The target is serine acetyltransferase from Halomonas.

Target sequence: MRFGVYVGPRSVLGAGVHFSHPTSVVIGDRLVLGERCRLYQQVTLAGAPEGEKAFPRLGNDVVVYPGAKVIGEGRVGNNVVIGANAVVNRAFGDNVVLAGVPARIVKRLDAGSESAAT

Starting binder sequence: SYEELLRRLREVIGDEEARELAALFLRYMEREPEQGRHLFEATVEGLKGASPAMKRKIVANTRAALQ

Backbone model:
Amino acid sequence: MRFGVYVGPRSVLGAGVHFSHPTSVVIGDRLVLGERCRLYQQVTLAGAPEGEKAFPRLGNDVVVYPGAKVIGEGRVGNNVVIGANAVVNRAFGDNVVLAGVPARIVKRLDAGSESAAT
Amino acid sequence: SYEELLRRLREVIGDEEARELAALFLRYMEREPEQGRHLFEATVEGLKGASPAMKRKIVANTRAALQ
Repeated sequence: MRFGVYVGPRSVLGAGVHFSHPTSVVIGDRLVLGERCRLYQQVTLAGAPEGEKAFPRLGNDVVVYPGAKVIGEGRVGNNVVIGANAVVNRAFGDNVVLAGVPARIVKRLDAGSESAAT
Repeated sequence: SYEELLRRLREVIGDEEARELAALFLRYMEREPEQGRHLFEATVEGLKGASPAMKRKIVANTRAALQ
């Protein structure tokens, strides 16, 4: 039985990060994740090789479903859902659902999860 | 509803897989209604443009996420 979450050096994980199935999860070097992110199995968050000035960053309340990758110059803001096996290799903002290879916006969400909650 | 989920899934995968995933989605949404709806949308849209091999991966990973 293999359990595995690898977190590279200098990565910053915000409070409340949850690993739903901690198997084959790779978080590379200098990754920044905000608060309350949920990561499923077989997720890869990895920056470009040495010398790259930008590292992948996930904001708050991001859910990354199984097999999804946030790589290279990939970044997302707050309240984002990244669908299974999606590949995020560029920047996206807040309040979106992403899917596909390469990822694209398939739905826009209300900003209610952080600011409009009542 | 189950019927709406099944209808959407049948457009992108075979009937047996669609019935199984729709049931799993419905159960998941009882506990995680907002996250379930978002995952459902991501799943259907991810499947639309996927090769047969990628569809198999998306279905397998989605089934795992829902259990």

All structures and binding effects described here are model predictions, not experimental findings.

The first variant carries A42N in helix 3 of the binder, where A42 lightly contacts target G83, V97, L98, A99 and V106. Grafting A42N onto the starting design is predicted to loosen its grip on the target greatly. The variant has no reliable bound pose. This largely nonpolar patch probably leaves too little room for a bigger, polar side chain.

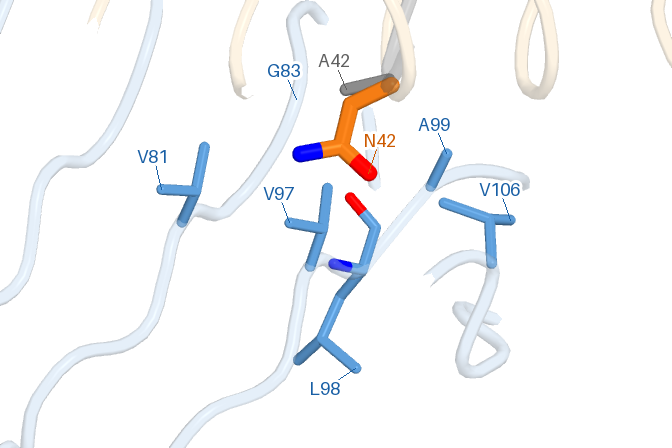
A42N laid onto the earlier design's pose near target G83, V97, A99 and V106, with the old side chain in gray, the new one in orange and target residues in blue. Each close-up shows one of several predicted models, with close polar atoms joined by dashes; some don't hold up in repeat predictions, and the text doesn't count them.

E41W replaces a helix 3 glutamate that rests against target K107. When introduced into this binder, E41W is predicted to impair binding. No dependable pose emerges, but a bulky, neutral ring may suit the positively charged lysine less well than glutamate does.

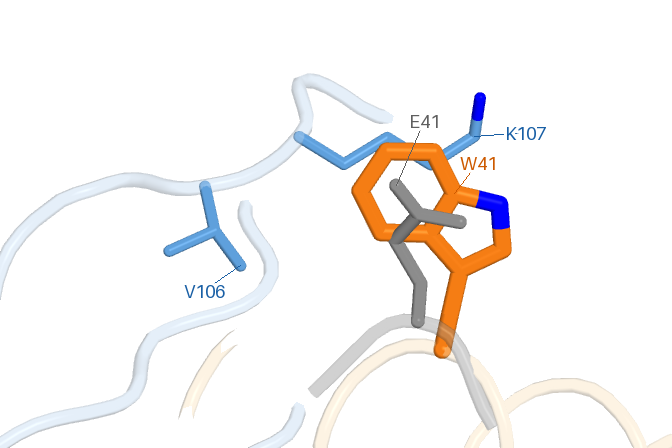
E41W beside target V106 and K107.

In helix 4, N61Q lengthens a side chain that lies against target P66 and hydrogen-bonds to target N85. The predicted affinity of the N61Q variant, set against the starting design, comes out behind. Its placement on the target is uncertain. Glutamine keeps the amide, so the extra methylene may carry that group beyond the position needed for the hydrogen bond.

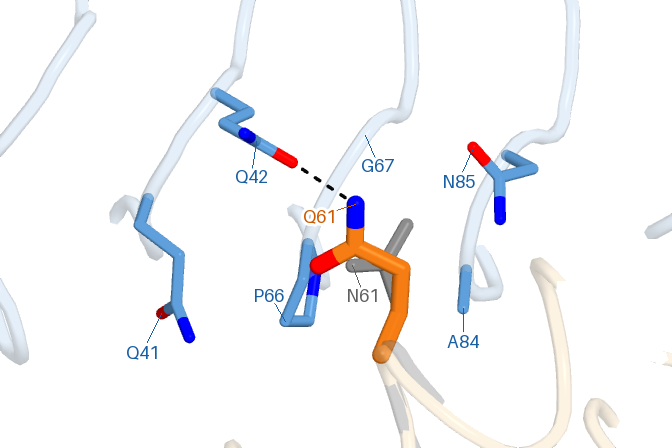
N61Q among target P66, G67, A84 and N85.

A42S adds a hydroxyl to the binder alanine that grazes the target patch around V97 and A99. The A42S variant is predicted to bind the target much worse, and its pose is unresolved. Since serine and asparagine both fare poorly, the likely common problem is a polar group in a tight space that offers it no good partner.

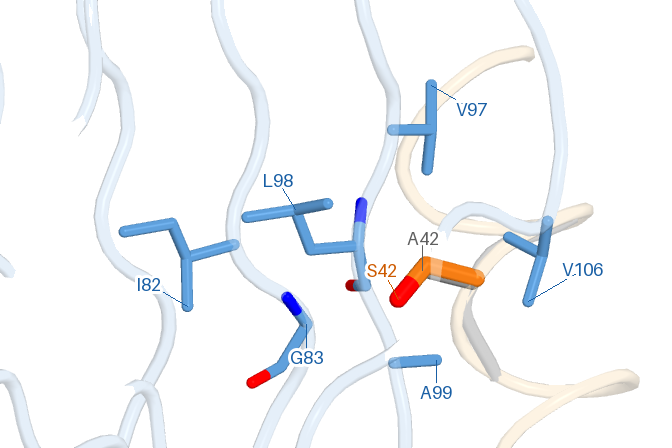
A42S laid onto the earlier design's pose, near target G83, V97, L98, A99 and V106.

The next variant pairs H38P with E41H in helix 3. Binder H38 sits against target V81, V97 and L109, and binder E41 against target K107. Grafting both onto the starting design sharply loosens its predicted grip, leaving no credible pose. Proline could disrupt the helix, and histidine removes a negative charge beside the lysine, but the two effects cannot be separated.

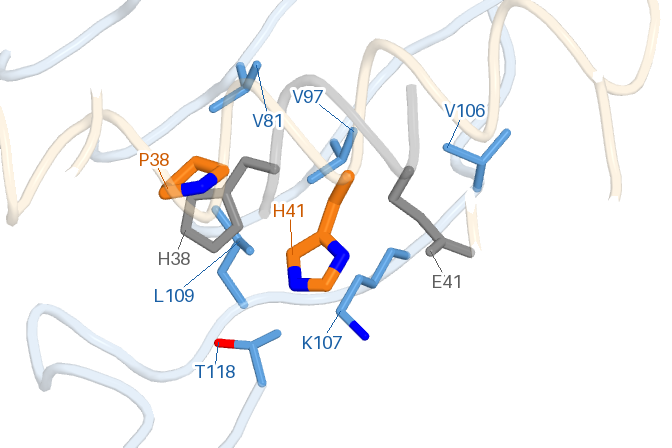
H38P and E41H with target V81, V97, K107 and L109.

L39F changes the helix 3 leucine that leans on target Y65. When introduced into this binder, L39F greatly improves predicted binding, and the variant becomes the best design so far. F39 keeps the contact with Y65. Elsewhere, binder Y28 gains a hydrogen bond to the same tyrosine, while binder Q35 loses its hydrogen bond to target R38. The phenyl ring probably offers the tyrosine a broader, better-matched surface than leucine does.

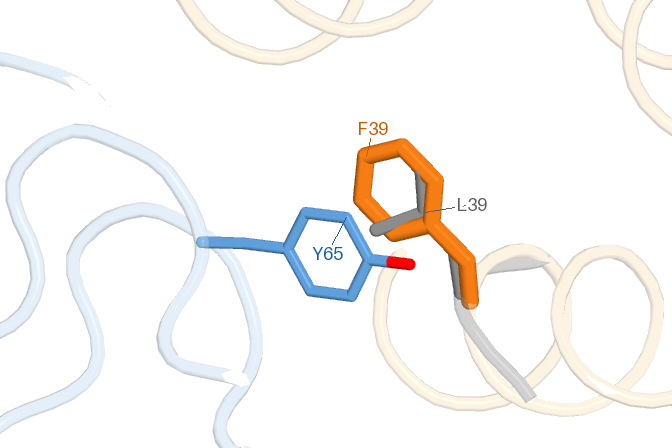
L39F next to target Y65.

With F39 carried forward, I58V shortens a helix 4 side chain that contacts target N85. The computed affinity of the I58V variant, set against the best design so far, comes out far behind. V58 still touches N85, so the contacts do not explain the size of the loss. The missing methyl group may be needed for a snug fit or to support the binder's own fold.

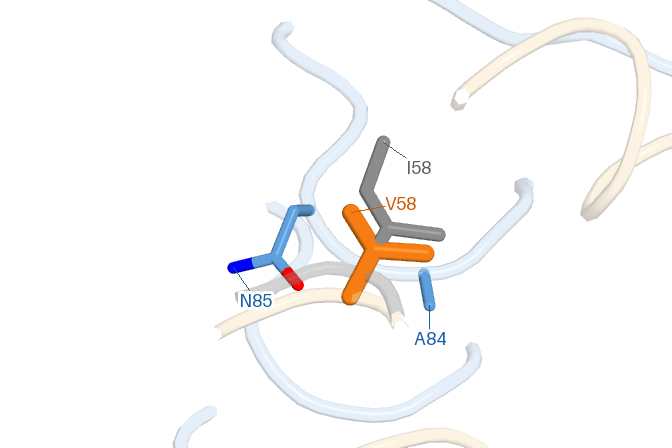
I58V beside target A84 and N85.

I58M and N61H together alter the helix 4 face where I58 meets target N85 and N61 touches target P66 and hydrogen-bonds to N85. This variant is predicted to bind the target much worse, and it cannot be placed with confidence. Losing either the branched shape of isoleucine or the compact amide of asparagine could be responsible.

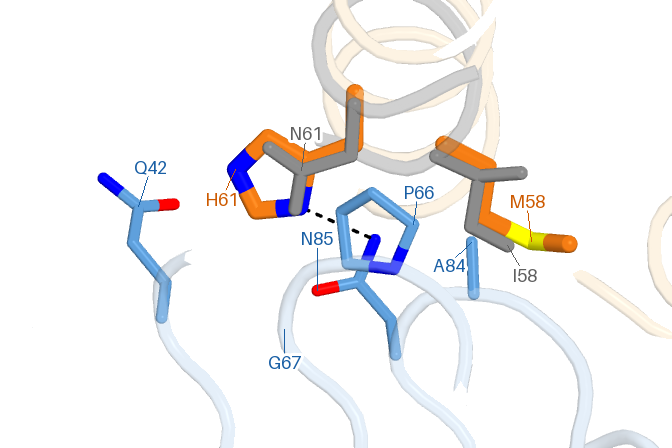
I58M and N61H near target P66, G67, A84 and N85.

H38N replaces the binder histidine that lies over target V81, V97 and L109. Grafting H38N onto the best design so far is predicted to improve its grip, and the replacement is kept alongside F39. N38 retains the contact with V97, gives up those with V81 and L109, and hydrogen-bonds to target K107. A small amide able to accept a hydrogen bond from lysine appears to be worth more here than the wider coverage of the ring.

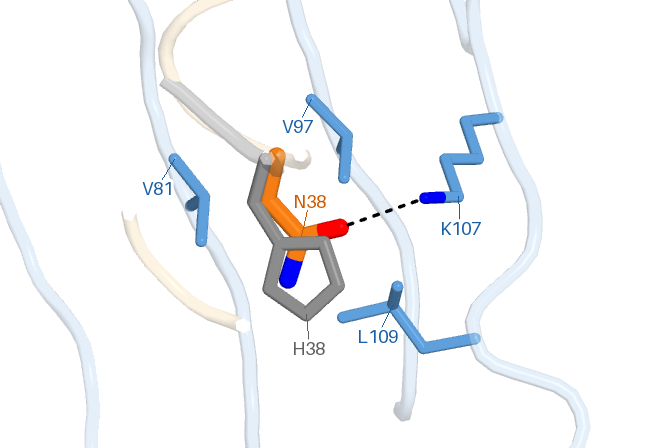
H38N with target V81, V97, K107 and L109.

Q35R changes a helix 3 glutamine that only brushes target V63, Y65 and V81. When introduced into this binder, Q35R has essentially no effect on predicted binding, and it is not adopted. R35 forms a salt bridge with target E114 but also sits close to the positively charged target R38, and binder A65 loses its contact with target Y65. These gains and losses may roughly cancel.

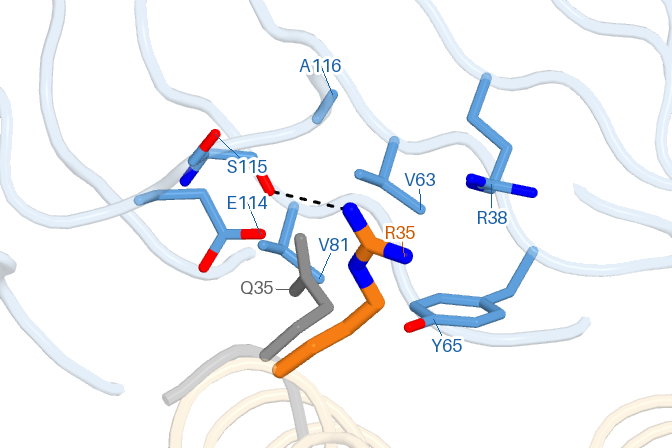
Q35R among target R38, V63, Y65, V81 and E114.

E34R reverses the charge of a helix 3 residue that has no persistent contact with the target. The predicted affinity of the E34R variant, set against the best design so far, comes out behind. R34 makes no lasting contact either, so direct interactions do not account for the result. A longer-range charge effect is possible, since this helix faces target R38, R104 and K107.

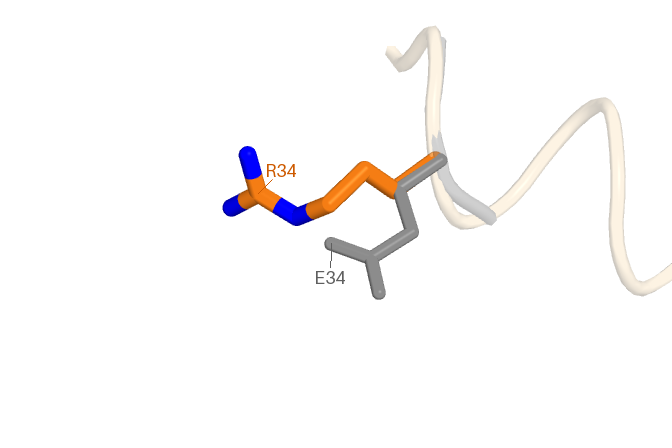
E34R, with no target residue close enough to be drawn.

N38K replaces the binder asparagine that touches target V97 and hydrogen-bonds to target K107. The N38K variant is predicted to bind the target much worse, with no well-defined pose. Lysine cannot accept that hydrogen bond and would bring a positive charge close to K107, which probably accounts for the loss.

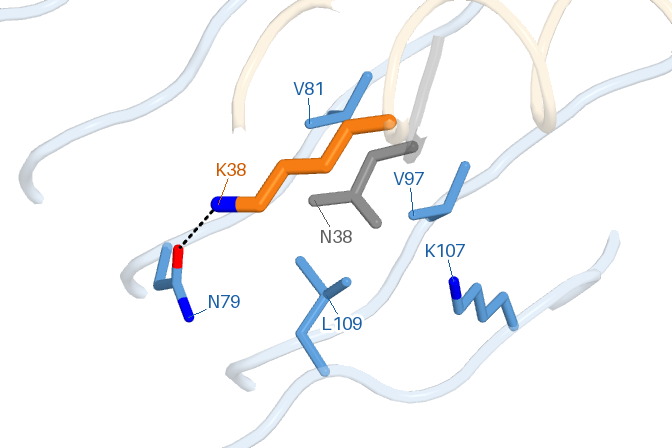
N38K near target N79, V81, V97, K107 and L109.

N38W places a large aromatic side chain at the same position, again removing the amide that meets target V97 and K107. Grafting N38W onto the best design so far is predicted to loosen its grip severely. The bound arrangement is again uncertain. Tryptophan may be too large for the site despite the nonpolar neighbors, and it offers the lysine no comparable hydrogen-bond acceptor.

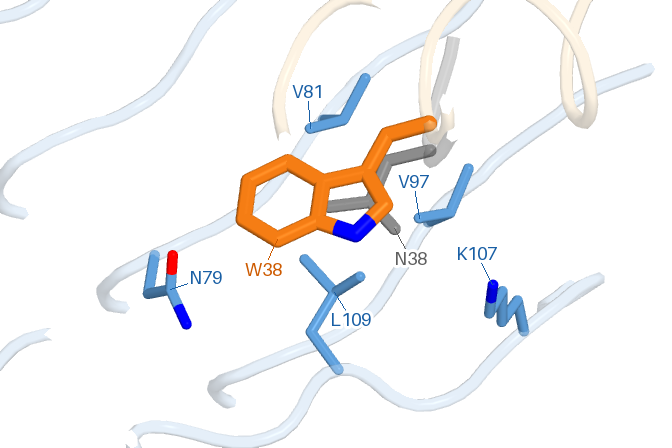
N38W near target N79, V81, V97, K107 and L109.

E34R and Q35R are next combined, replacing a glutamate with no stable target contact and a glutamine that skims target V63, Y65 and V81. When introduced together, they strongly impair predicted binding. R34 grazes target S113 and T118, while R35 hydrogen-bonds to the backbone of target A117 and lies near target R38. Binder A65 again loses contact with target Y65. The pair fares worse than either replacement alone, which suggests that adjacent arginines put too much positive charge near R38.

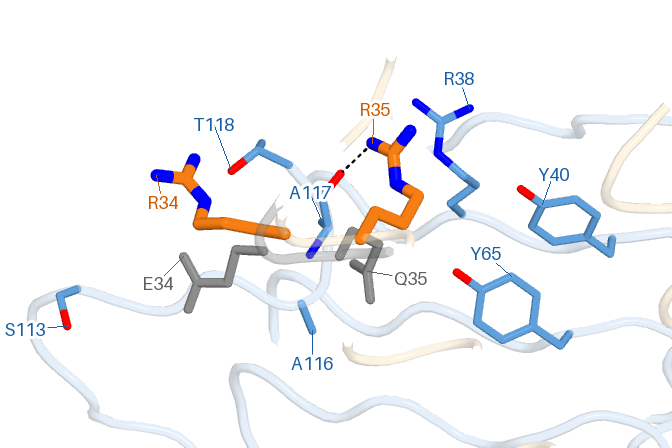
E34R and Q35R with target R38, Y65, S113, A117 and T118.

Another variant combines Q35R with E3R. Binder Q35 lightly contacts target V63, Y65 and V81, whereas E3, in helix 1, has no lasting target contact. The computed affinity of this variant, set against the best design so far, comes out about even, and neither replacement is retained. R3 remains out of contact, and R35 again lies near target R38. The outcome resembles that of Q35R alone, so the charge at position 3 appears to matter little.

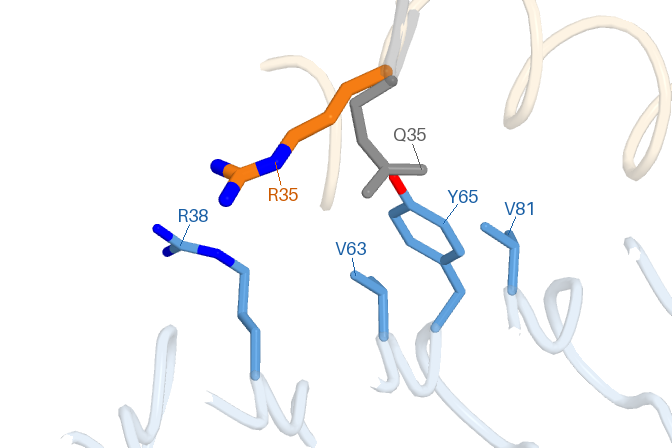
Q35R, in the variant that also carries E3R, near target R38, V63, Y65 and V81.

A42M and E45Q both fall in helix 3. Binder A42 lightly touches the target patch around V97 and A99. Binder E45 forms a salt bridge and a backbone hydrogen bond with target R104 and rests against target V106. The variant is predicted to bind the target much worse and yields no trustworthy pose. Crowding by methionine would fit the earlier results at position 42, but E45Q also removes a charge, and neither is tested alone.

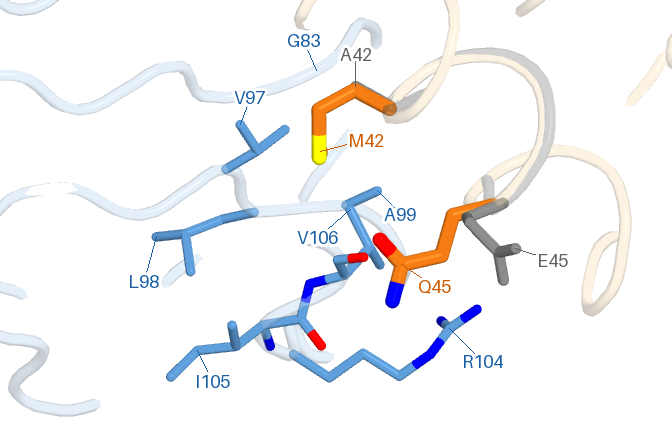
A42M and E45Q laid onto the earlier design's pose, near target V97, A99, R104 and V106.

I58Q puts a polar side chain in place of the helix 4 isoleucine that sits against target N85. Grafting I58Q onto the best design so far greatly loosens its predicted grip. Q58 makes only glancing contact with target A84 and N85. Taken with I58V, this suggests that the position needs both the size and the nonpolar character of isoleucine, even though it faces a polar residue.

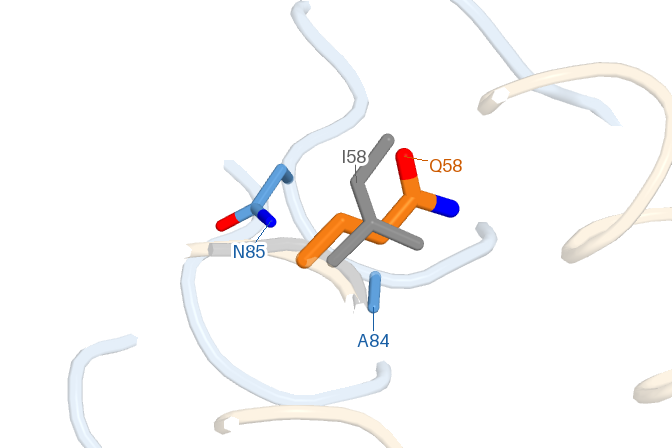
I58Q beside target A84 and N85.

Q35R is also paired with E45G. Binder Q35 brushes target V63, Y65 and V81, while E45 contacts target V106 and engages target R104 through a salt bridge and a backbone hydrogen bond. When introduced into this binder, the pair improves predicted binding, and both replacements are kept. G45 preserves the backbone hydrogen bond but loses the salt bridge and the V106 contact. R35 sits near target R38, and binder E34 gains a hydrogen bond to target S113. Because Q35R alone is about neutral, the gain probably depends on E45G, although that replacement is seen only alongside R35. Removing the side chain may let the helix settle more comfortably against the target strand, but the contacts do not establish this.

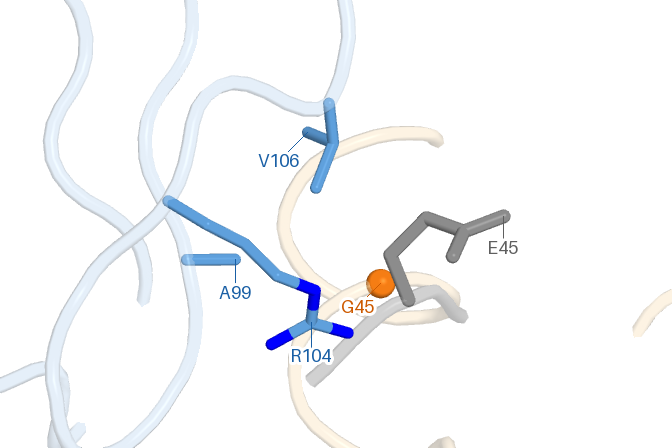
E45G near target A99, R104 and V106.

This last variant is the best design overall. It carries Q35R, H38N, L39F and E45G, has a confidently modelled interface, and is predicted to bind far better than the starting design.

Final binder sequence: SYEELLRRLREVIGDEEARELAALFLRYMEREPERGRNFFEATVGGLKGASPAMKRKIVANTRAALQ

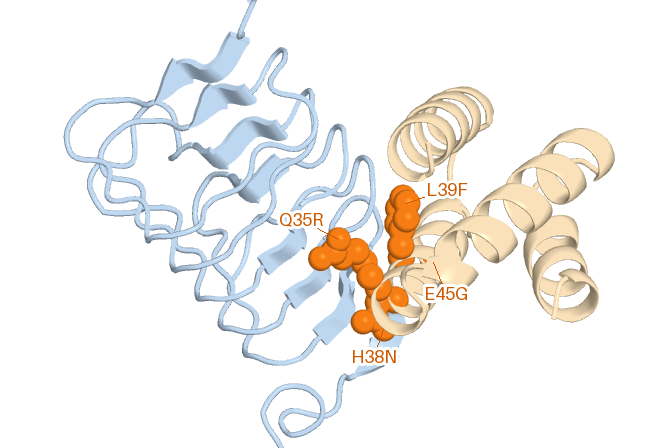
The final complex, with the target in pale blue, the binder in pale orange and the side chains that differ from the start as orange spheres.

For this target, the predictions favor an interface carried by binder helices 3 and 4. On helix 3, they favor phenylalanine at position 39 against target Y65, a compact hydrogen-bond acceptor at 38 to reach target V97 and K107, and glutamate at 41 beside that lysine. Position 42 does best as alanine, small and nonpolar against the patch around target V97 and A99. At 45, the backbone hydrogen bond to target R104 persists and the salt bridge appears dispensable, with glycine favored in the presence of R35. Glutamate is preferred to arginine at 34, while 35 accepts glutamine or arginine.

On helix 4, the predictions favor keeping isoleucine at 58 against target N85 and asparagine at 61, whose short amide fits beside target P66 and N85. Binder M54 and A65 complete this face, touching target N85 and target Y40 and P66 respectively, but neither is varied.

The predictions argue against polar side chains at 42, lysine or tryptophan at 38, tryptophan at 41, a smaller or polar residue at 58, a longer amide at 61, and adjacent arginines at 34 and 35.